# Side-chain replacements in a minibinder designed against an antibiotic biosynthesis monooxygenase

Target, an antibiotic biosynthesis monooxygenase from Ktedonobacteria (possibly a single domain of the protein): MMQRNDNEVTEDKVTLPPVVLINVFEVPIEKGSAFVEWWKQSSEALKKEAGFIDAKLHRSLQPGARFQFINIAHWETAESLELARTKNQEVLQSLTPGRGTPALYEITAQY

Starting design, a 64-residue minibinder: PPDFAAAFAAIRTPEQYEALRDELRRVIRSYKARAAAGGRFSPEEEEHLREAQRYSFLLYQKFQ

Modelled complex:
Amino acid sequence: MMQRNDNEVTEDKVTLPPVVLINVFEVPIEKGSAFVEWWKQSSEALKKEAGFIDAKLHRSLQPGARFQFINIAHWETAESLELARTKNQEVLQSLTPGRGTPALYEITAQY
Amino acid sequence: PPDFAAAFAAIRTPEQYEALRDELRRVIRSYKARAAAGGRFSPEEEEHLREAQRYSFLLYQKFQ
């Protein structure tokens, strides 16, 4: 068990709030597994890039949902996202089994 | 302060695209560095950063 030094100053980190990329995907039900594999391959490239924070792919729990998958990702800045996507354009332009509708958000409230 | 909306709407050439792209990158990078150095932002500066983030993504979407 490590002892804490009573005089240790906790580092204050002042960083920009992250930007949030939300991409909603129309994916035919029979193509769900191929879509997840495509997403995993694309994410292997993007998760290594400067400014990447995290990404989570969500599958709908509703039968017959128009948007079978939603990706929610956090990036440090819109610049970092743009640079990462430009660098990895070939992977991101690979044929996807679905149609994405991406948009960028800022966190405006949280608990 | 630059008017990103006007610059975005006025793009006709690759050079104009690149100029706005580079300016947006520079502005965002500057705010990131200031924040890392402990800087605080006025409401006007927060709006400037928000606009830069907005147009960085819009530019990427339109010209990718």

The site comprised a helical face of the target, running from Ala78 to Gln89, and an adjoining patch of strand residues: Val19, Leu21 and Pro102 to Leu104. Loops supplied Val14 to Pro17, Glu76, Thr77 and Glu106. In the starting design, binder helix 2 presented basic side chains to the target's Glu76, Glu79 and Glu82. Helix 3 reached the strands and Glu106, and residues in and around the connecting loop met the target's Leu16.

All structures and binding outcomes described here came from calculation, and none was measured. Each variant was made from the best design up to that point, termed the current lead, and compared with it.

## The acidic residues and the nonpolar patches

The first variant was R25Y. In binder helix 2, Arg25 lay against the target's Glu79 and formed a salt bridge with Glu82. The replacement was computed to be unfavorable, and the starting design remained the current lead. No reliable binding pose emerged, so new contacts could not be assigned. Tyrosine removed a charge pair and introduced a long, rigid aromatic group, either of which may have suited these glutamates poorly.

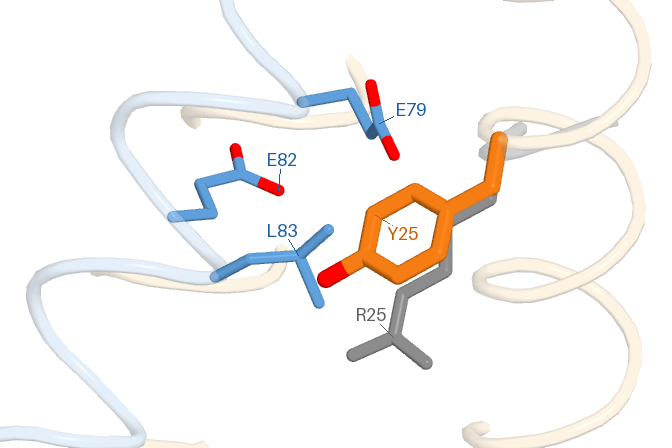
R25Y near target Glu79, Glu82 and Leu83, with the old side chain in gray, the new one in orange and the target's residues in blue. These views use one predicted model apiece and draw its polar contacts as dashes; the discussion ignores those that don't recur across predictions.

L49F altered a helix 3 leucine that touched Leu16 in a target loop. This variant was disfavored by the calculation, which could not place it on the target with confidence. Phenylalanine preserved the nonpolar character of the position, suggesting that its larger, flatter shape was the difficulty.

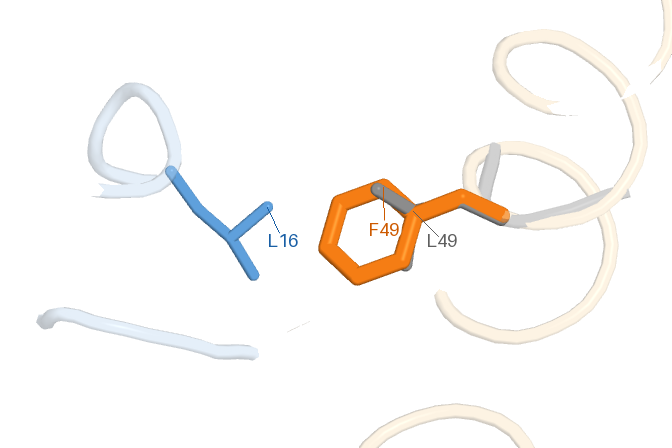
Binder replacement L49F beside target Leu16.

Lys32, in binder helix 2, formed a salt bridge with the target's Glu76 and was replaced in K32L. The predicted effect was strongly negative, and the bound arrangement became uncertain. Leucine cannot pair with a carboxylate, and any nonpolar contact it offered apparently did not make up for the lost charge.

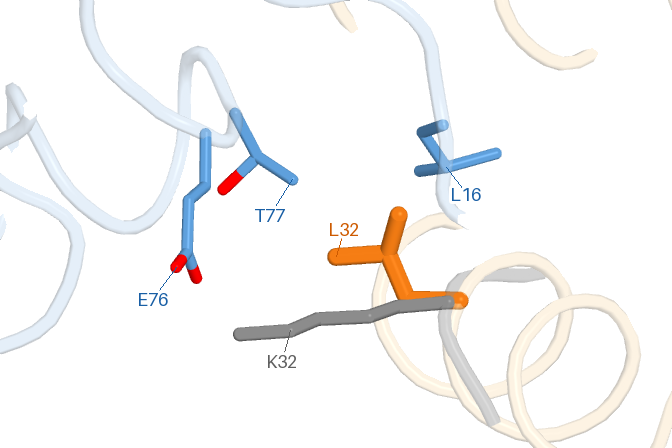
K32L with target residues Leu16, Glu76 and Thr77.

R50K exchanged one basic residue for another in helix 3, where Arg50 rested against the target's Glu106 and made a salt bridge to it. The replacement was predicted to be highly damaging and gave no dependable model of the complex. Charge alone therefore seemed insufficient. Arginine reaches farther than lysine, and its planar guanidinium group can engage both oxygens of a carboxylate, which may have mattered here.

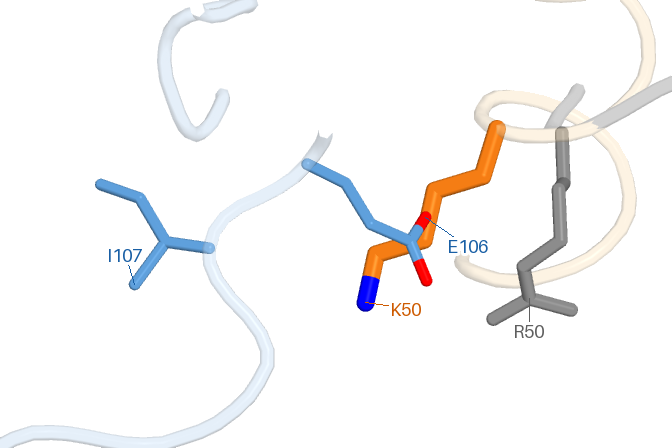
R50K alongside the target's Glu106 and Ile107.

F57Y added a hydroxyl to the helix 3 ring that sat among the target's Leu21, Leu81, Ala103 and Leu104. The calculation strongly disfavored it and did not settle on a pose. In such nonpolar surroundings, the hydroxyl would probably have lacked room or been buried without a hydrogen-bonding partner.

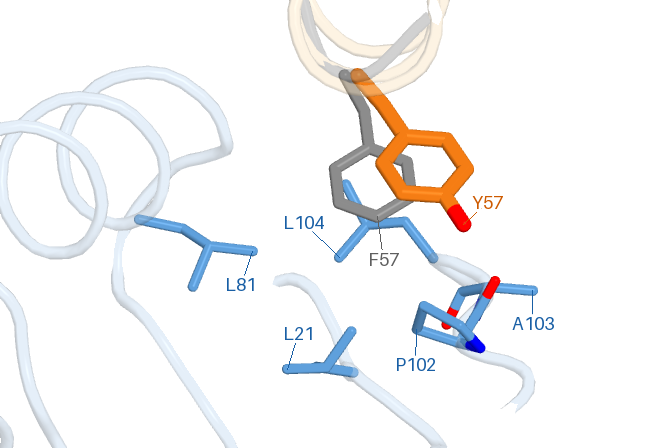
F57Y among target Leu21, Leu81, Pro102, Ala103 and Leu104.

## The face of the target helix

R25E reversed the charge of the binder arginine that contacted the target's Glu79 and Glu82. It was computed to be very unfavorable, a larger setback than tyrosine at the same position. Although no trustworthy pose was available, repulsion was the likely cause, since the replacement directed a carboxylate toward an already acidic surface.

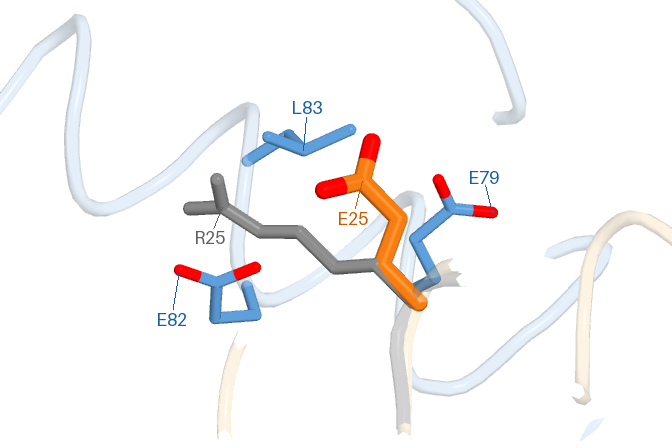
R25E opposite target Glu79, Glu82 and Leu83.

Near the end of binder helix 3, Tyr60 lay across the target's Glu82 and Arg85. For Y60E, the predicted effect was sharply negative, and the binder's position was left unresolved. A glutamate might in principle have paired with Arg85, but it would also have approached Glu82 and given up the ring's broad nonpolar surface. Those costs presumably dominated.

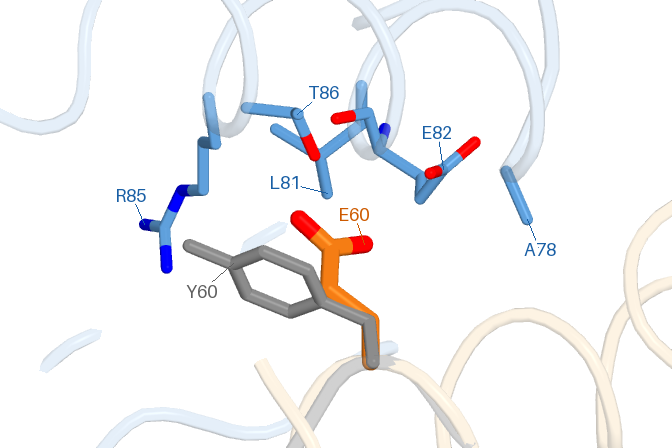
Y60E and the target helix, including Leu81, Glu82 and Arg85.

R29Q substituted a neutral amide for the helix 2 arginine that lay along the target's Glu79 and formed a salt bridge with it. This variant was heavily disfavored by the calculation, and its contacts could not be established. Glutamine can donate hydrogen bonds, but it lacks the charge and reach that probably secured Glu79.

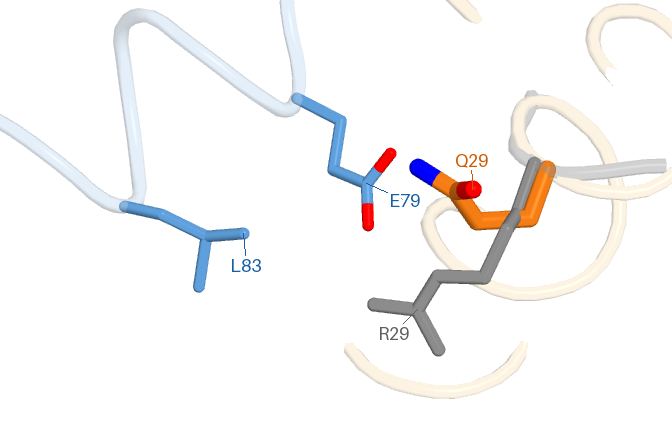
R29Q next to the target's Glu79 and Leu83.

R29N placed a shorter amide at the same position, again in place of the arginine paired with Glu79. It too was predicted to be severely damaging, with no well-defined complex. The two amide results were consistent with a need for a long, positively charged side chain, although they did not separate length from charge.

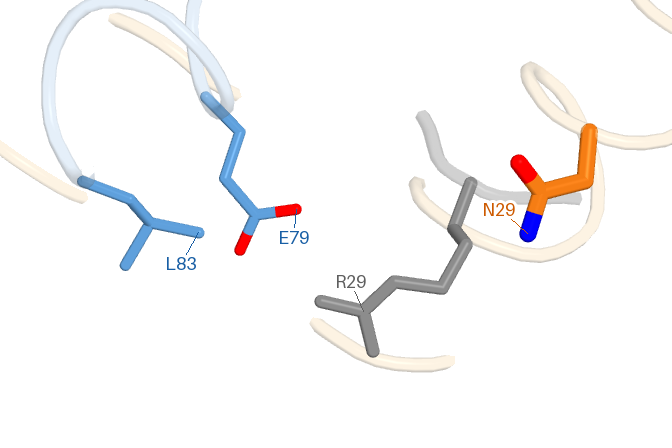
R29N with target Glu79 and Leu83.

R25E/Q64I combined the charge reversal opposite the target's Glu79 and Glu82 with a nonpolar replacement at the binder's C terminus, where Gln64 only grazed the target's Gln89. The pair was computed to be strongly unfavorable and yielded no credible pose, so the starting design was still the current lead. Because R25E had a large negative effect alone, the contribution of Ile64 could not be judged, beyond its failure to rescue the variant.

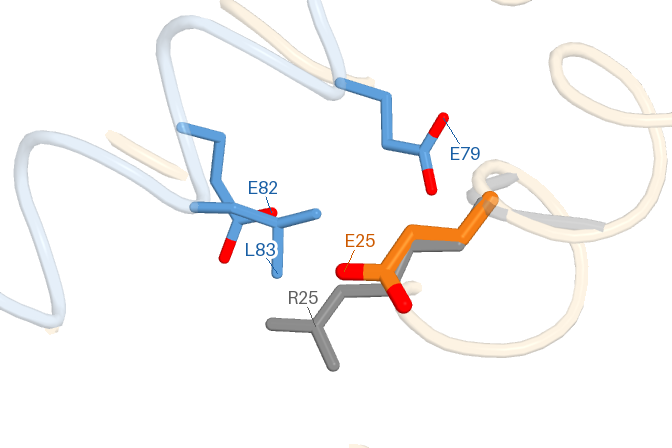
The R25E replacement of R25E/Q64I, with target Glu79, Glu82 and Leu83.

## The Leu16 loop and the surface around Ala78

E46W replaced a helix 3 glutamate that had no persistent contact with the target. The change was predicted to be highly advantageous, and this variant became the current lead. Trp46 rested against the target's Leu16 and Pro17. The indole probably helped by covering nonpolar loop surface from a previously unused position, since aromatic rings fit well against proline. Removing a negative charge near an acidic target may also have contributed.

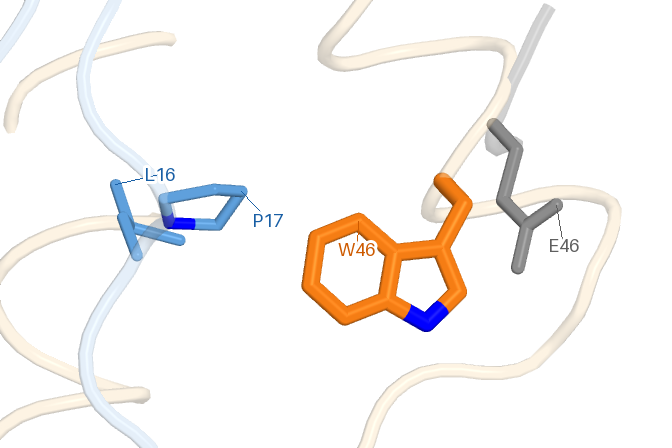
E46W beside the target's Leu16 and Pro17.

S56T added a methyl group to a helix 3 serine that made only marginal contact with the target's Ala78, Glu79 and Glu82. Its predicted effect was positive, and the design carrying E46W/S56T became the current lead. Thr56 fitted against Ala78 and Glu82, suggesting that the methyl filled a small gap.

Other contacts shifted as well, so the gain may not have been purely local. Binder Trp46 exchanged its contact with Leu16 for one with the target's Val9, while Gln61 and Gln64 gained hydrogen bonds to target Arg85 and Gln89, respectively. Binder Tyr60 lost its contact with Glu82 and a hydrogen bond to Arg85.

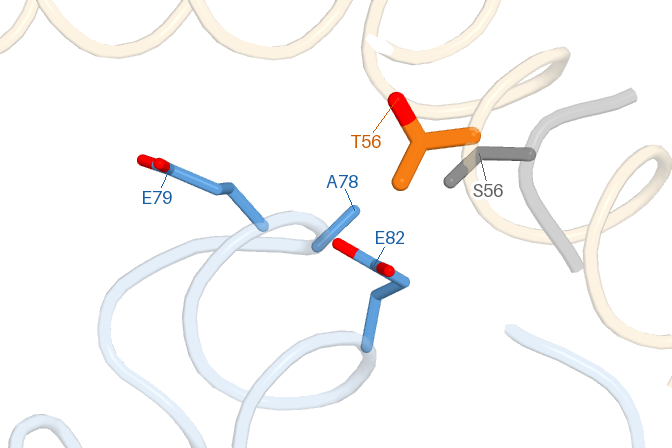
S56T facing target Ala78, Glu79 and Glu82.

Q53H altered the helix 3 glutamine that touched the target's Ala78 and hydrogen-bonded to its backbone. The calculation disfavored this variant by a wide margin, and it was not retained. His53 nevertheless kept both interactions and added contacts with the target's Val19 and Thr77, while binder Tyr60 regained Glu82. Elsewhere, binder Arg40 lost a salt bridge to target Glu8, and Phe41 and Trp46 lost contact with Val9. The local contacts did not explain the result, though the rigid imidazole may have fitted less comfortably than a flexible amide.

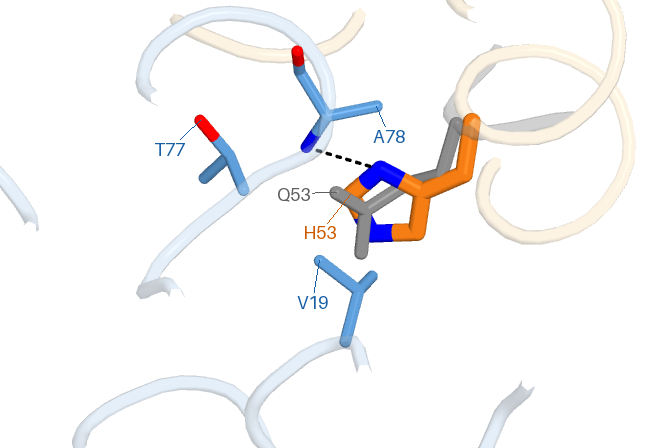
Q53H with the target's Val19, Thr77 and Ala78.

In the loop between binder helices 2 and 3, Phe41 contacted the target's Val9 and Leu16. F41V was computed to be unfavorable, leaving the current lead unchanged. Val41 had no lasting contact with the target, and the Arg40–Glu8 salt bridge and Trp46–Val9 contact also disappeared. Valine was probably too short to span the distance covered by the phenyl ring.

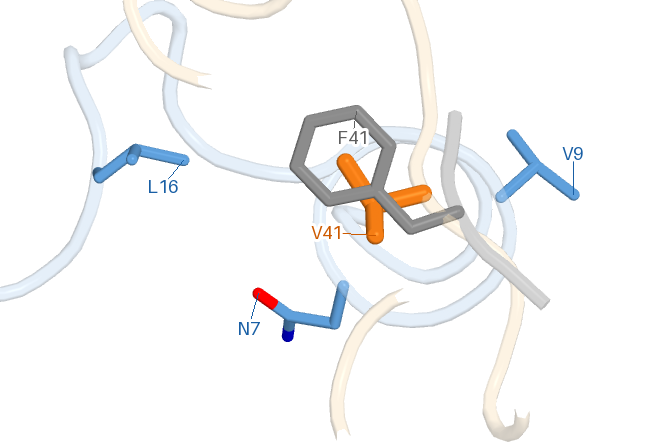
F41V near target Asn7, Val9 and Leu16.

I28N introduced a polar side chain in helix 2, where Ile28 sat against the target's Thr77 and Glu79. The predicted effect was strongly negative, and the variant was set aside. Asn28 only brushed Glu79. Binder Trp46 regained Leu16 and Tyr60 regained Glu82, while the contacts with target Glu8 and Val9 noted above were lost. Isoleucine likely provided a close fit against the carbon atoms of its polar neighbors, which the smaller amide could not reproduce.

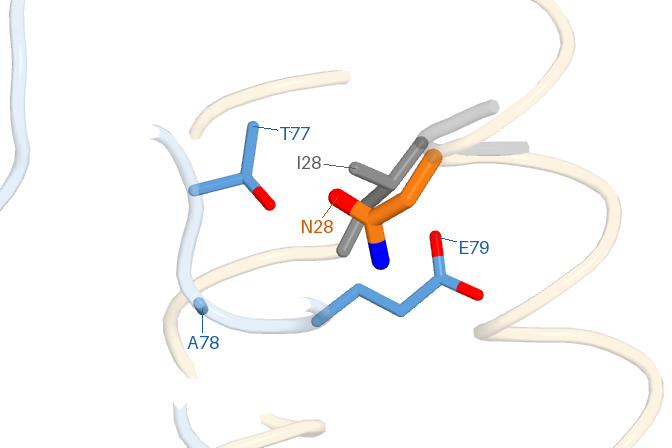
I28N opposite target Thr77, Ala78 and Glu79.

L49Q put an amide in place of the binder leucine that touched the target's Leu16. It was predicted to be very damaging, and no convincing pose was obtained. Together with the milder setback from L49F, this suggested that the position called for a nonpolar side chain of about leucine's size and shape.

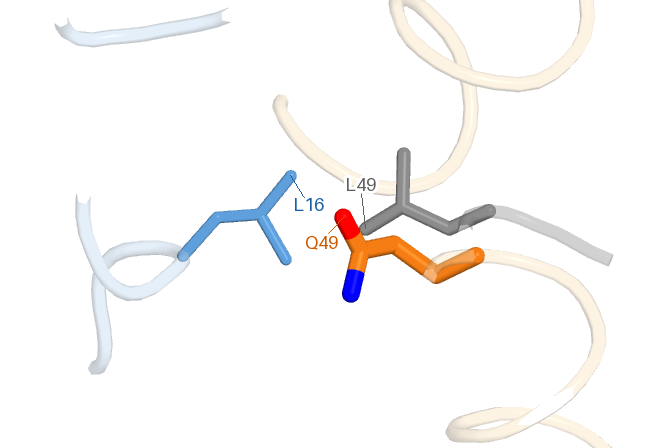
L49Q adjacent to the target's Leu16.

## The two sides of Glu82

R25H/Y60M changed a residue on each interface helix. In the current lead, Arg25 touched the target's Glu79 and formed a salt bridge with Glu82, while Tyr60 lay against Arg85. The combination was favored by the calculation and became the current lead. His25 contacted Glu79 and Leu83 and hydrogen-bonded to Glu82, and Met60 lay along both Glu82 and Arg85. Binder Gln64 gained hydrogen bonds to target Glu82 and Thr86.

The compact imidazole may have preserved a polar link to Glu82 in a geometry unavailable to tyrosine, while flexible methionine may have conformed to the target helix without adding charge. Neither replacement was tested alone, so neither could be credited individually. The Arg40–Glu8 salt bridge and the contacts of Phe41 and Trp46 with Val9 were again lost, which suggested that their loss was not by itself the reason for the earlier setbacks.

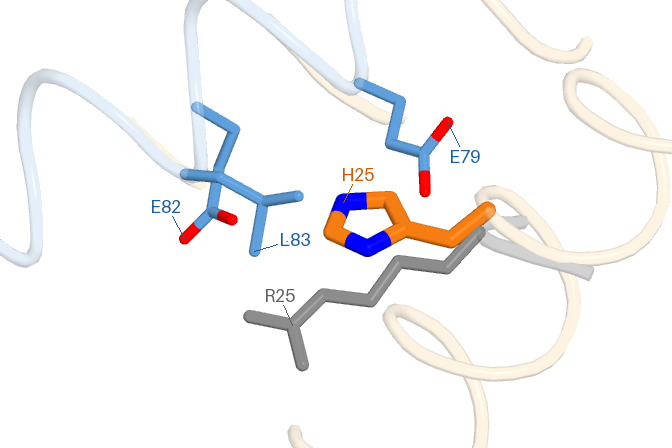
The R25H replacement of R25H/Y60M, with target Glu79, Glu82 and Leu83.

## The complex and the preferences of the site

The best design overall carried R25H/E46W/S56T/Y60M. It was strongly favored over the starting design by the calculation, and its interface was predicted with confidence.

Final sequence: PPDFAAAFAAIRTPEQYEALRDELHRVIRSYKARAAAGGRFSPEEWEHLREAQRYTFLLMQKFQ

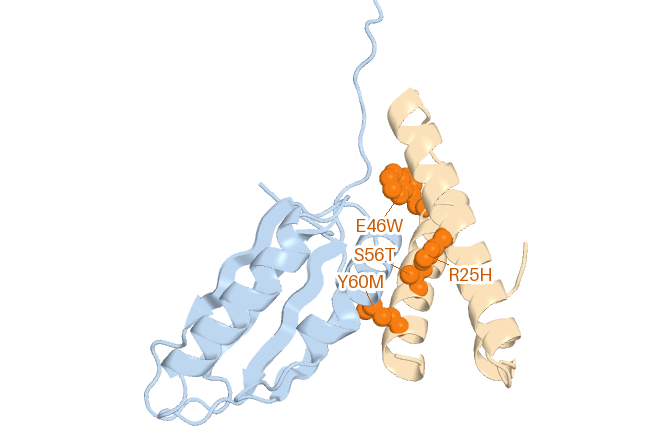
The whole final complex, with the target in pale blue, the binder in pale orange and the side chains that differ from the start as orange spheres.

Against the target's acidic residues, the predictions favored long basic side chains on the binder: Arg29 for Glu79, Lys32 for Glu76 and Arg50 for Glu106. Position 25 accommodated either arginine or, in combination with Met60, a histidine hydrogen-bonded to Glu82. Gln53 was preferred to histidine as the link to the backbone of Ala78.

The predictions also favored closely fitted, largely nonpolar contacts. Binder Phe57 occupied the patch around target Leu21, Leu81 and Pro102 to Leu104, while Ile28 covered Thr77 and Glu79. Phe41 and Leu49 met Leu16, Trp46 covered Pro17, and Thr56 and Met60 lined the target helix. The single replacements computed to be beneficial both enlarged side chains that had made little or no contact.

The changes to avoid, on these predictions, were acidic residues facing Glu82, tyrosine at position 25, neutral residues at 29 or 32, added polarity at 28, 49 or 57, and a short side chain at 41. Even the conservative exchanges R50K and L49F were disfavored, indicating that side-chain shape mattered at this site along with charge and polarity.